# Side-chain swaps in a minibinder against a STAS/SEC14 domain-containing protein

The target was a STAS/SEC14 domain-containing protein from a Chlorobiaceae bacterium.

Target sequence: MHTVKSDPHFLFVLMTGKVDQLSLHEAQKELMLHPDYAHKNTLWMFDEACECDFSNFVMFEMLNRIKVFFPIESSKQKAALVGVAPMHYSFLKLFCDEAEHEGLPFKVQPFHSYQEAEAWLLGHEV

Starting binder sequence: MSIREKLEKRKKKLEKKYAKKITPELQKFLDLMHELLVNHYLKYKVQDPDDFVEEYMKALEEIFQ

Predicted starting complex, target first:
Amino acid sequence: MHTVKSDPHFLFVLMTGKVDQLSLHEAQKELMLHPDYAHKNTLWMFDEACECDFSNFVMFEMLNRIKVFFPIESSKQKAALVGVAPMHYSFLKLFCDEAEHEGLPFKVQPFHSYQEAEAWLLGHEV
Amino acid sequence: MSIREKLEKRKKKLEKKYAKKITPELQKFLDLMHELLVNHYLKYKVQDPDDFVEEYMKALEEIFQ
């Protein structure tokens, strides 16, 4: 389950409940259709209680879908991925590494907390 | 030593160290991450294998902190 919400500085995506490749695709589809998508950075928050079904997750397919179906025109845009639970964080870290190697047109970075992600999106470079 | 052998060795050490905290569900996650990490390294081979292993084992160990 997901919600997409526009904040003055970024688009906020909250993932809750059961999360798998299909639910991530649906969230990305809603995000892409948001009027602010082309102009704002994105913060993805995975609720600490999320039940992530990683057993059927194929990273290569997810990244290919992003490259083909959800293009971003500007290399200045950033997507921050927050995994408060260490299990989520370790998976998000690998996803971001794969995204970098696949040459996505925007920057992705994992964070342990909302505050760290927010700081990075607002221009506090690490 | 291959990347698979390096990761497996470190995974076994982690599992032994935290055996009392590993639920069946967490074990499934560790097994999945092992395969994902092996596949990632074999596809890209972008950094030193020892640094790669250390970085990710450190991240996985945080699960038990």

All structures and binding changes came from a computer model's assessment of each interface, and none was measured.

## Round 1: Leu36Met, His40Trp and Glu55Tyr

In the starting binder, Leu36 touched target Phe91 and Leu94, His40 hydrogen-bonded to target Glu98, and Glu55 formed a salt bridge with target Lys93. Swapping all three ranked far worse. The model found no reliable binding position; lost polar pairings may have contributed, but no swap could be singled out.

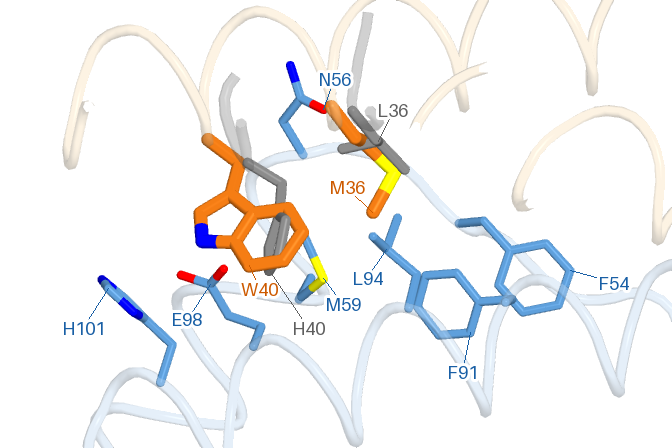
Leu36Met and His40Trp, with old side chains in gray, new ones in orange and target residues, including Phe91, Leu94 and Glu98, in blue. The close-ups each come from a single predicted structure, whose polar contacts are dashed; a bond that most other predictions lack is treated as absent in the text.

## Round 2: Leu36Lys

Binder Leu36, which rested against target Phe91 and Leu94, became lysine. This was predicted to impair binding severely. The binder's placement became uncertain, probably because burying a charge among hydrophobic side chains is costly.

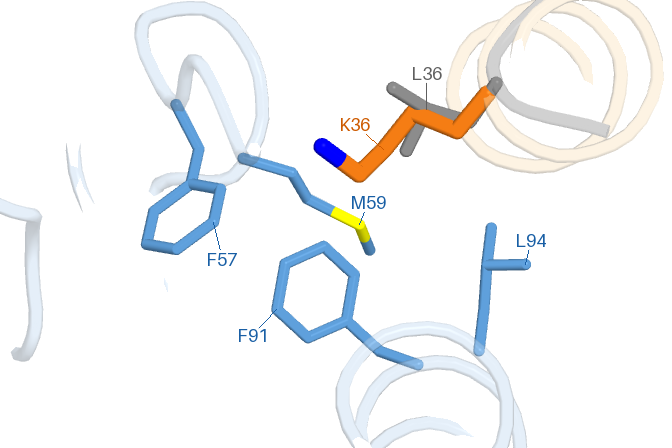
Leu36Lys, overlaid on the earlier pose, near target Phe57, Met59, Phe91 and Leu94.

## Round 3: Phe29Gln

Glutamine replaced Phe29, which reached from the binder's second helix to target Phe54 and Met87. The variant ranked far worse. No dependable complex emerged, suggesting that a flexible amide could not substitute for the flat ring.

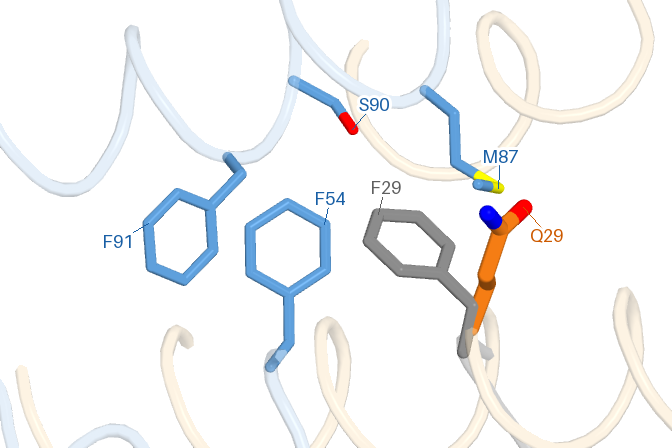
Phe29Gln, overlaid on the earlier pose, near target Phe54, Met87, Ser90 and Phe91.

## Round 4: Met33Gln, Leu36Glu and Leu37Val

Binder Met33, Leu36 and Leu37 together covered target Ser90, Phe91 and Leu94. Predicted binding fell sharply when all three were swapped. The model could not settle on an arrangement, plausibly because this hydrophobic stretch had become polar and charged.

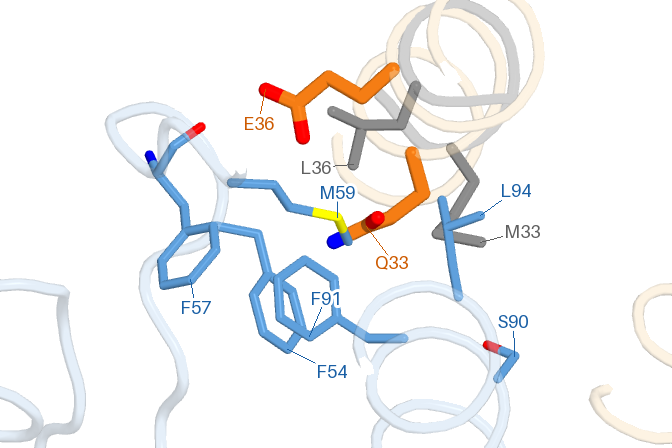
Leu36Glu and Met33Gln, overlaid on the earlier pose, near target Ser90, Phe91 and Leu94.

## Round 5: Leu37Lys and Ile63Leu

Binder Leu37 touched target Leu94, while Ile63, on the third helix, met target Pro86 and Met87. The double swap ranked far worse, leaving the starting design as the incumbent. Without a trustworthy structure, the charge beside target Leu94 was only a suspect, since the altered branching at position 63 could also have mattered.

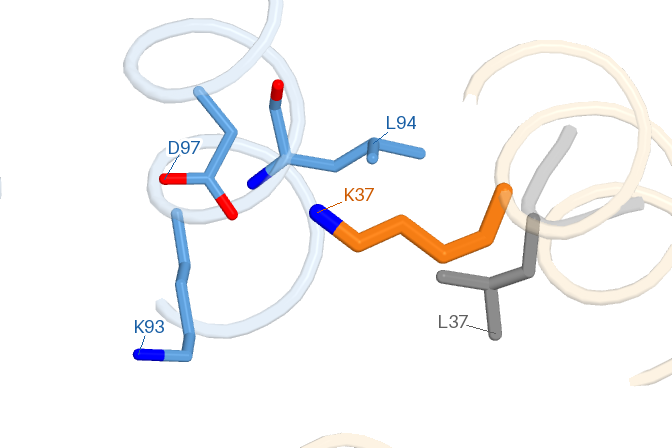
Leu37Lys, overlaid on the earlier pose, near target Lys93, Leu94 and Asp97.

## Round 6: Phe29His

Binder Phe29, still against target Phe54 and Met87, became histidine. This design ranked far better and became the incumbent.

His29 kept the contact with target Met87 and added hydrogen bonds to its backbone and to target Ser90. Binder Glu25 also came into contact with Met87. Histidine probably suited the site by presenting polar atoms on a flat ring. Polarity alone seemed insufficient, given how glutamine had fared.

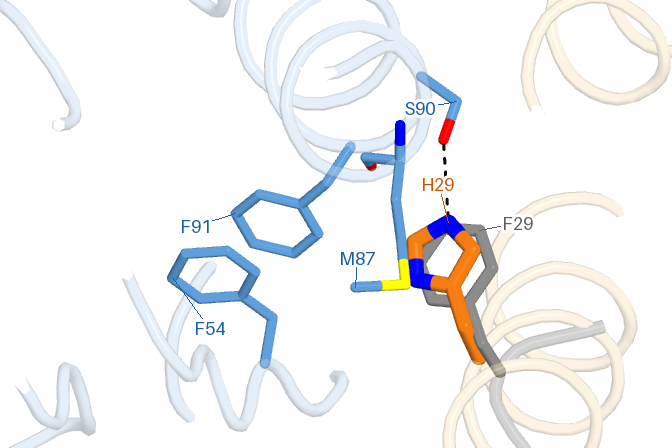
Phe29His beside target Phe54, Met87, Ser90 and Phe91.

## Round 7: Ala59Glu and Glu62Lys

On the binder's third helix, Ala59 only grazed target Ser90 and Lys93, and Glu62 skimmed target Pro86, Tyr89 and His112. The two swaps were predicted to improve binding, and both were carried forward.

Glu59 lay against target Tyr89 and Lys93, and Lys62 reached target Pro86. Fuller contact along this edge may explain the gain, although neither swap was tested alone.

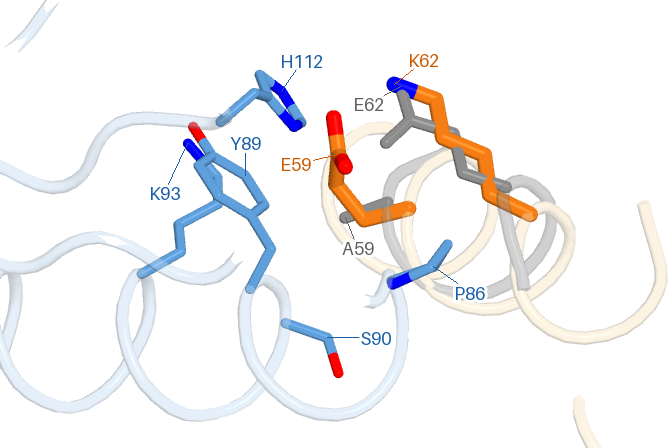
Ala59Glu and Glu62Lys near target Pro86, Tyr89, Lys93 and His112.

## Round 8: Leu32Asp, Tyr44His and Val46Pro

Binder Leu32 leaned on Phe54 and Ser55 in a target loop. Binder Tyr44 touched target Glu98 and His101 and hydrogen-bonded to Glu102, while Val46, in a binder loop, also met His101. The triple swap ranked better and became the incumbent.

Asp32 hydrogen-bonded to the backbone of target Phe54 and Ser55. It sat near the like charge of target Asp53, but binder Lys28 gained a salt bridge to Asp53, perhaps offsetting the repulsion. His44 hydrogen-bonded to target Glu98 and lay against His101 and Glu102. Pro46 scarcely reached target His101, and binder Leu36 lost contact with target Leu94. The new polar interactions plausibly outweighed these losses, but the credit belonged to the set.

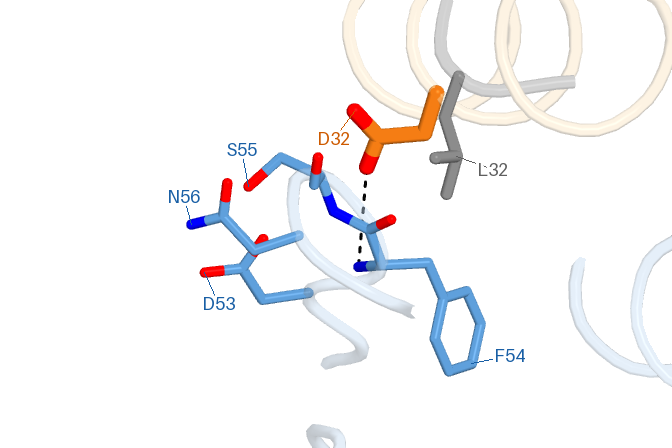
Leu32Asp beside target Asp53, Phe54, Ser55 and Asn56.

## Round 9: Leu37Tyr

Tyrosine replaced binder Leu37, a neighbor of target Leu94. The result ranked far worse than the incumbent. No convincing complex was predicted, possibly because the rigid ring was too bulky for the space.

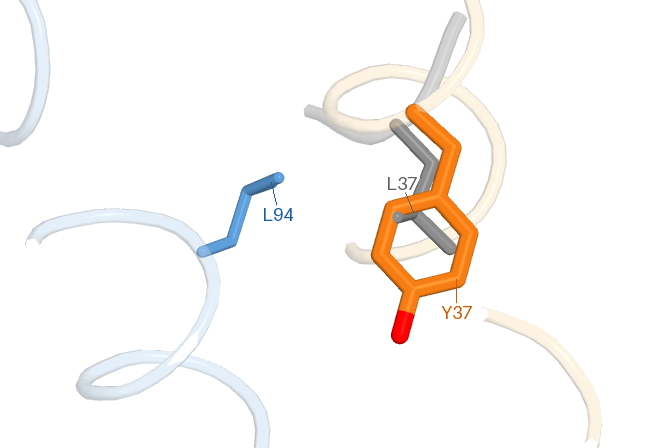
Leu37Tyr beside target Leu94.

## Round 10: Glu25Phe, Asp32Tyr and His40Arg

Binder Glu25 touched target Met87, Asp32 bonded to the target loop's backbone, and His40 bonded to target Glu98. Enlarging all three was predicted to impair binding greatly. The binder could not be placed reliably, so crowding and lost hydrogen bonds remained conjectures.

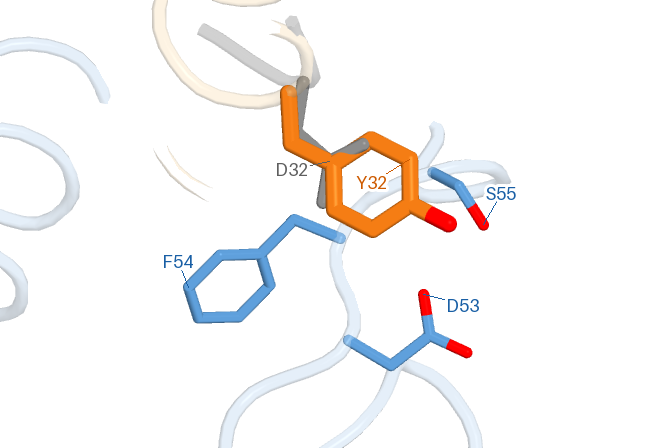
Asp32Tyr, overlaid on the earlier pose, near target Asp53, Phe54 and Ser55.

## Round 11: Leu37Gln and Ile63Met

These swaps replaced binder Leu37, next to target Leu94, and binder Ile63, next to target Pro86 and Met87. The ranking was essentially unchanged, and the incumbent stayed.

Met63 kept isoleucine's partners, whereas Gln37 only brushed target Leu94 and binder Met33 lost contact with target Ser90. Close contact at position 37 thus seemed dispensable, unless Met63 compensated for its loss.

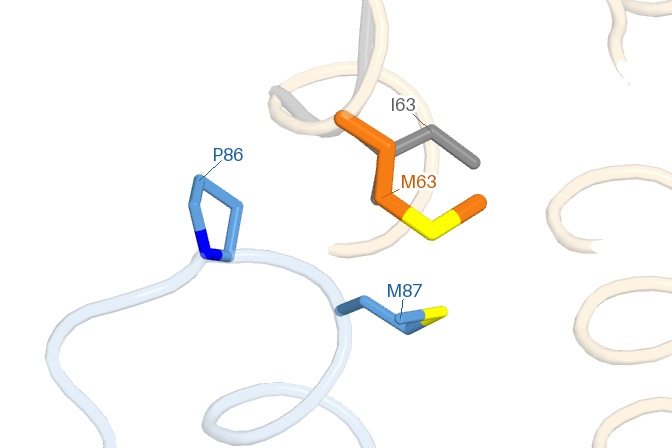
Ile63Met beside target Pro86 and Met87.

## Round 12: Asp32Trp

Binder Asp32, hydrogen-bonded to the backbone of target Phe54 and Ser55, became tryptophan. The swap ranked worse.

Trp32 lay across target Asp53, Phe54 and Ser55 without those bonds. Binder Lys28 lost its salt bridge and Leu26 its contact with target Met87, although binder Leu36 gained contacts with target Asn56, Met59 and Leu94. This loop apparently favored polar partners over added bulk.

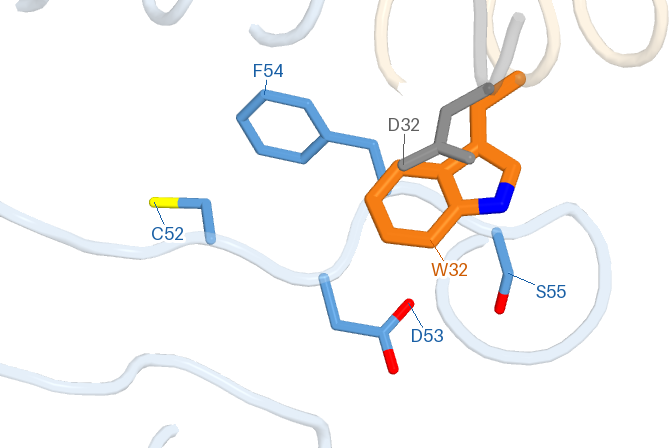
Asp32Trp beside target Cys52, Asp53, Phe54 and Ser55.

## Round 13: Asp32Ala, Glu55Phe and Glu59Asp

In the incumbent, Asp32 bonded to the target loop, Glu55 paired with target Lys93, and Glu59 touched target Tyr89 and Lys93. Together, the swaps were predicted to impair binding.

Ala32 retained only contact with target Phe54. Phe55 and Asp59 of the binder still touched target Lys93, but the salt bridge and the Tyr89 contact were gone. Any of these losses might have outweighed binder Leu36's new contact with target Met59.

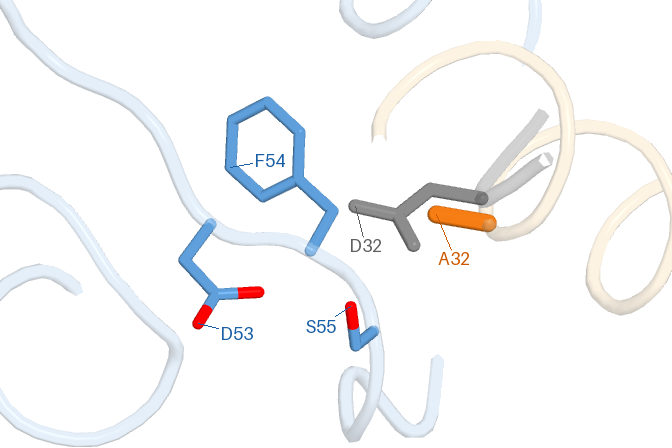
Asp32Ala beside target Asp53, Phe54 and Ser55.

## Round 14: His29Val and Tyr56Asp

Binder His29 hydrogen-bonded to target Met87 and Ser90, while binder Tyr56 covered target Lys93 and Leu94 and bonded to Asp97. Replacing both ranked far worse. No reliable structure resulted, but valine's side chain cannot form hydrogen bonds, and aspartate may have repelled target Asp97.

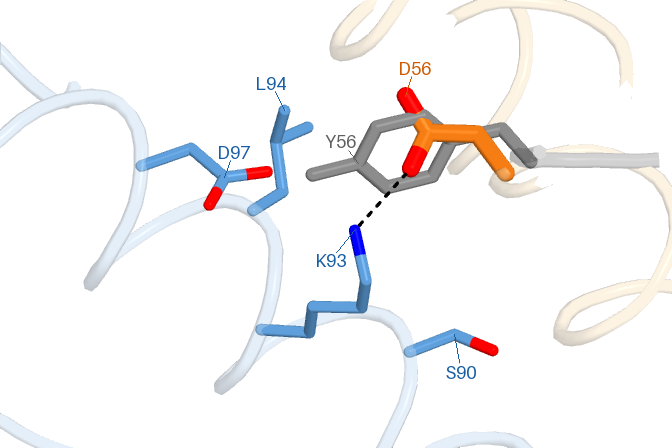
Tyr56Asp near target Ser90, Lys93, Leu94 and Asp97.

## Round 15: Glu25Lys, His29Phe and Leu36Lys

Binder Glu25 and His29 both met target Met87, and binder Leu36 rested against target Phe57 and Phe91. With these swaps, predicted binding dropped steeply.

Lys25 merely grazed target Glu51, Phe29 touched target Met87 without hydrogen bonds, and Lys36 lay against target Ser55 and Phe91. Binder Lys28 lost its salt bridge and Leu26 its Met87 contact. Earlier single swaps had favored histidine over Phe29 and leucine over Lys36, so both changes probably contributed.

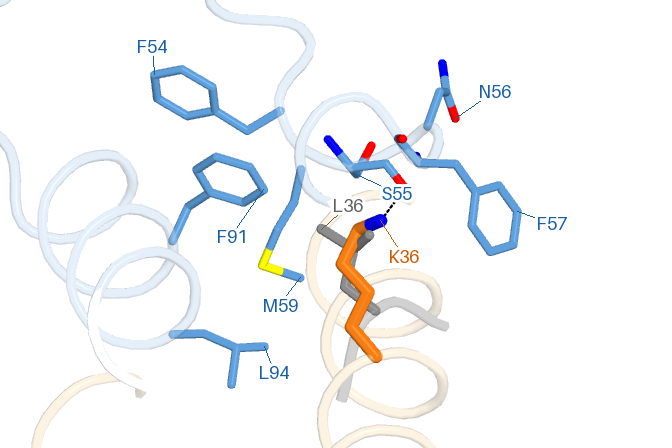
Leu36Lys near target Ser55, Phe57, Phe91 and Leu94.

## Round 16: His29Met, Met33Thr and Lys43Tyr

Binder His29 bonded to target Met87 and Ser90, Met33 spanned target Ser90, Phe91 and Leu94, and Lys43 formed salt bridges with target Glu98 and Glu102. The variant ranked far worse. Its placement was too uncertain to explain why, though each swap removed potentially useful chemistry: hydrogen bonding, hydrophobic reach or positive charge.

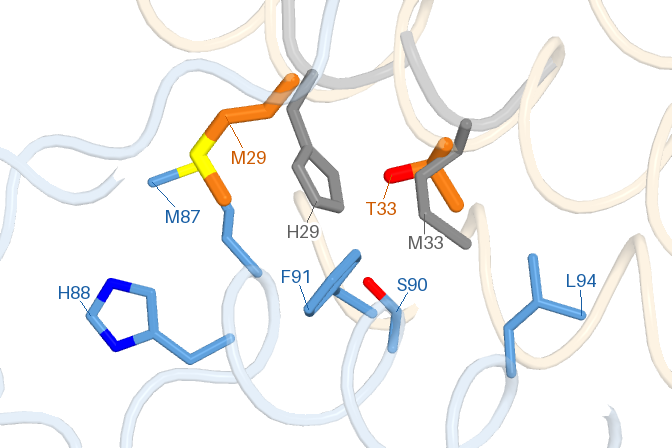
Met33Thr and His29Met, overlaid on the earlier pose, near target Met87, Ser90, Phe91 and Leu94.

## The design with Phe29His, Leu32Asp, Tyr44His, Val46Pro, Ala59Glu and Glu62Lys

The incumbent from round 8 was the best overall. It ranked far better than the start, and its interface was predicted with confidence.

Final binder sequence: MSIREKLEKRKKKLEKKYAKKITPELQKHLDDMHELLVNHYLKHKPQDPDDFVEEYMKELEKIFQ

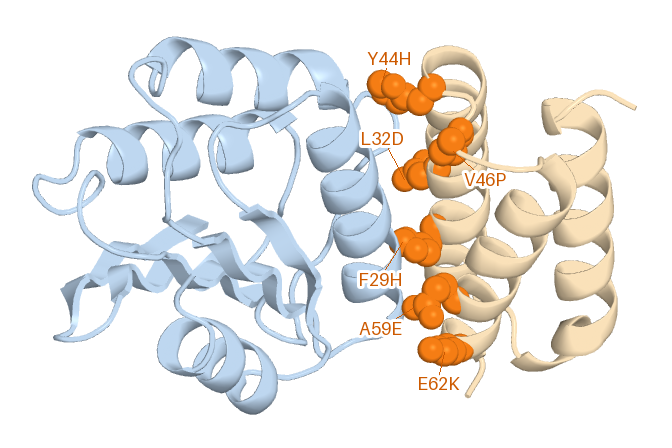
The final complex, with the target in pale blue, the binder in pale orange and side chains that differ from the start as orange spheres.

The predictions favored a hydrophobic center, with binder Met33 and Leu36 together covering target Phe57, Phe91 and Leu94, surrounded by well-placed polar groups. The clearest preference was for histidine at binder position 29, bonding to target Met87 and Ser90. Aspartate suited position 32, facing the target loop's backbone, with binder Lys28 pairing with target Asp53.

Other preferences rested on grouped swaps and modelled contacts. Binder His40, Lys43 and His44 supplied hydrogen bonds or positive charge to target Glu98 and Glu102. Binder Glu55, Tyr56 and Glu59 set acidic and aromatic side chains around target Lys93, and a hydrophobic residue at position 63 covered target Pro86 and Met87.

The predictions disfavored lysine at binder position 36, glutamine at 29, tryptophan at 32 and tyrosine at 37. More broadly, they argued against putting charge in the hydrophobic center or trading the surrounding hydrogen bonds for bulk.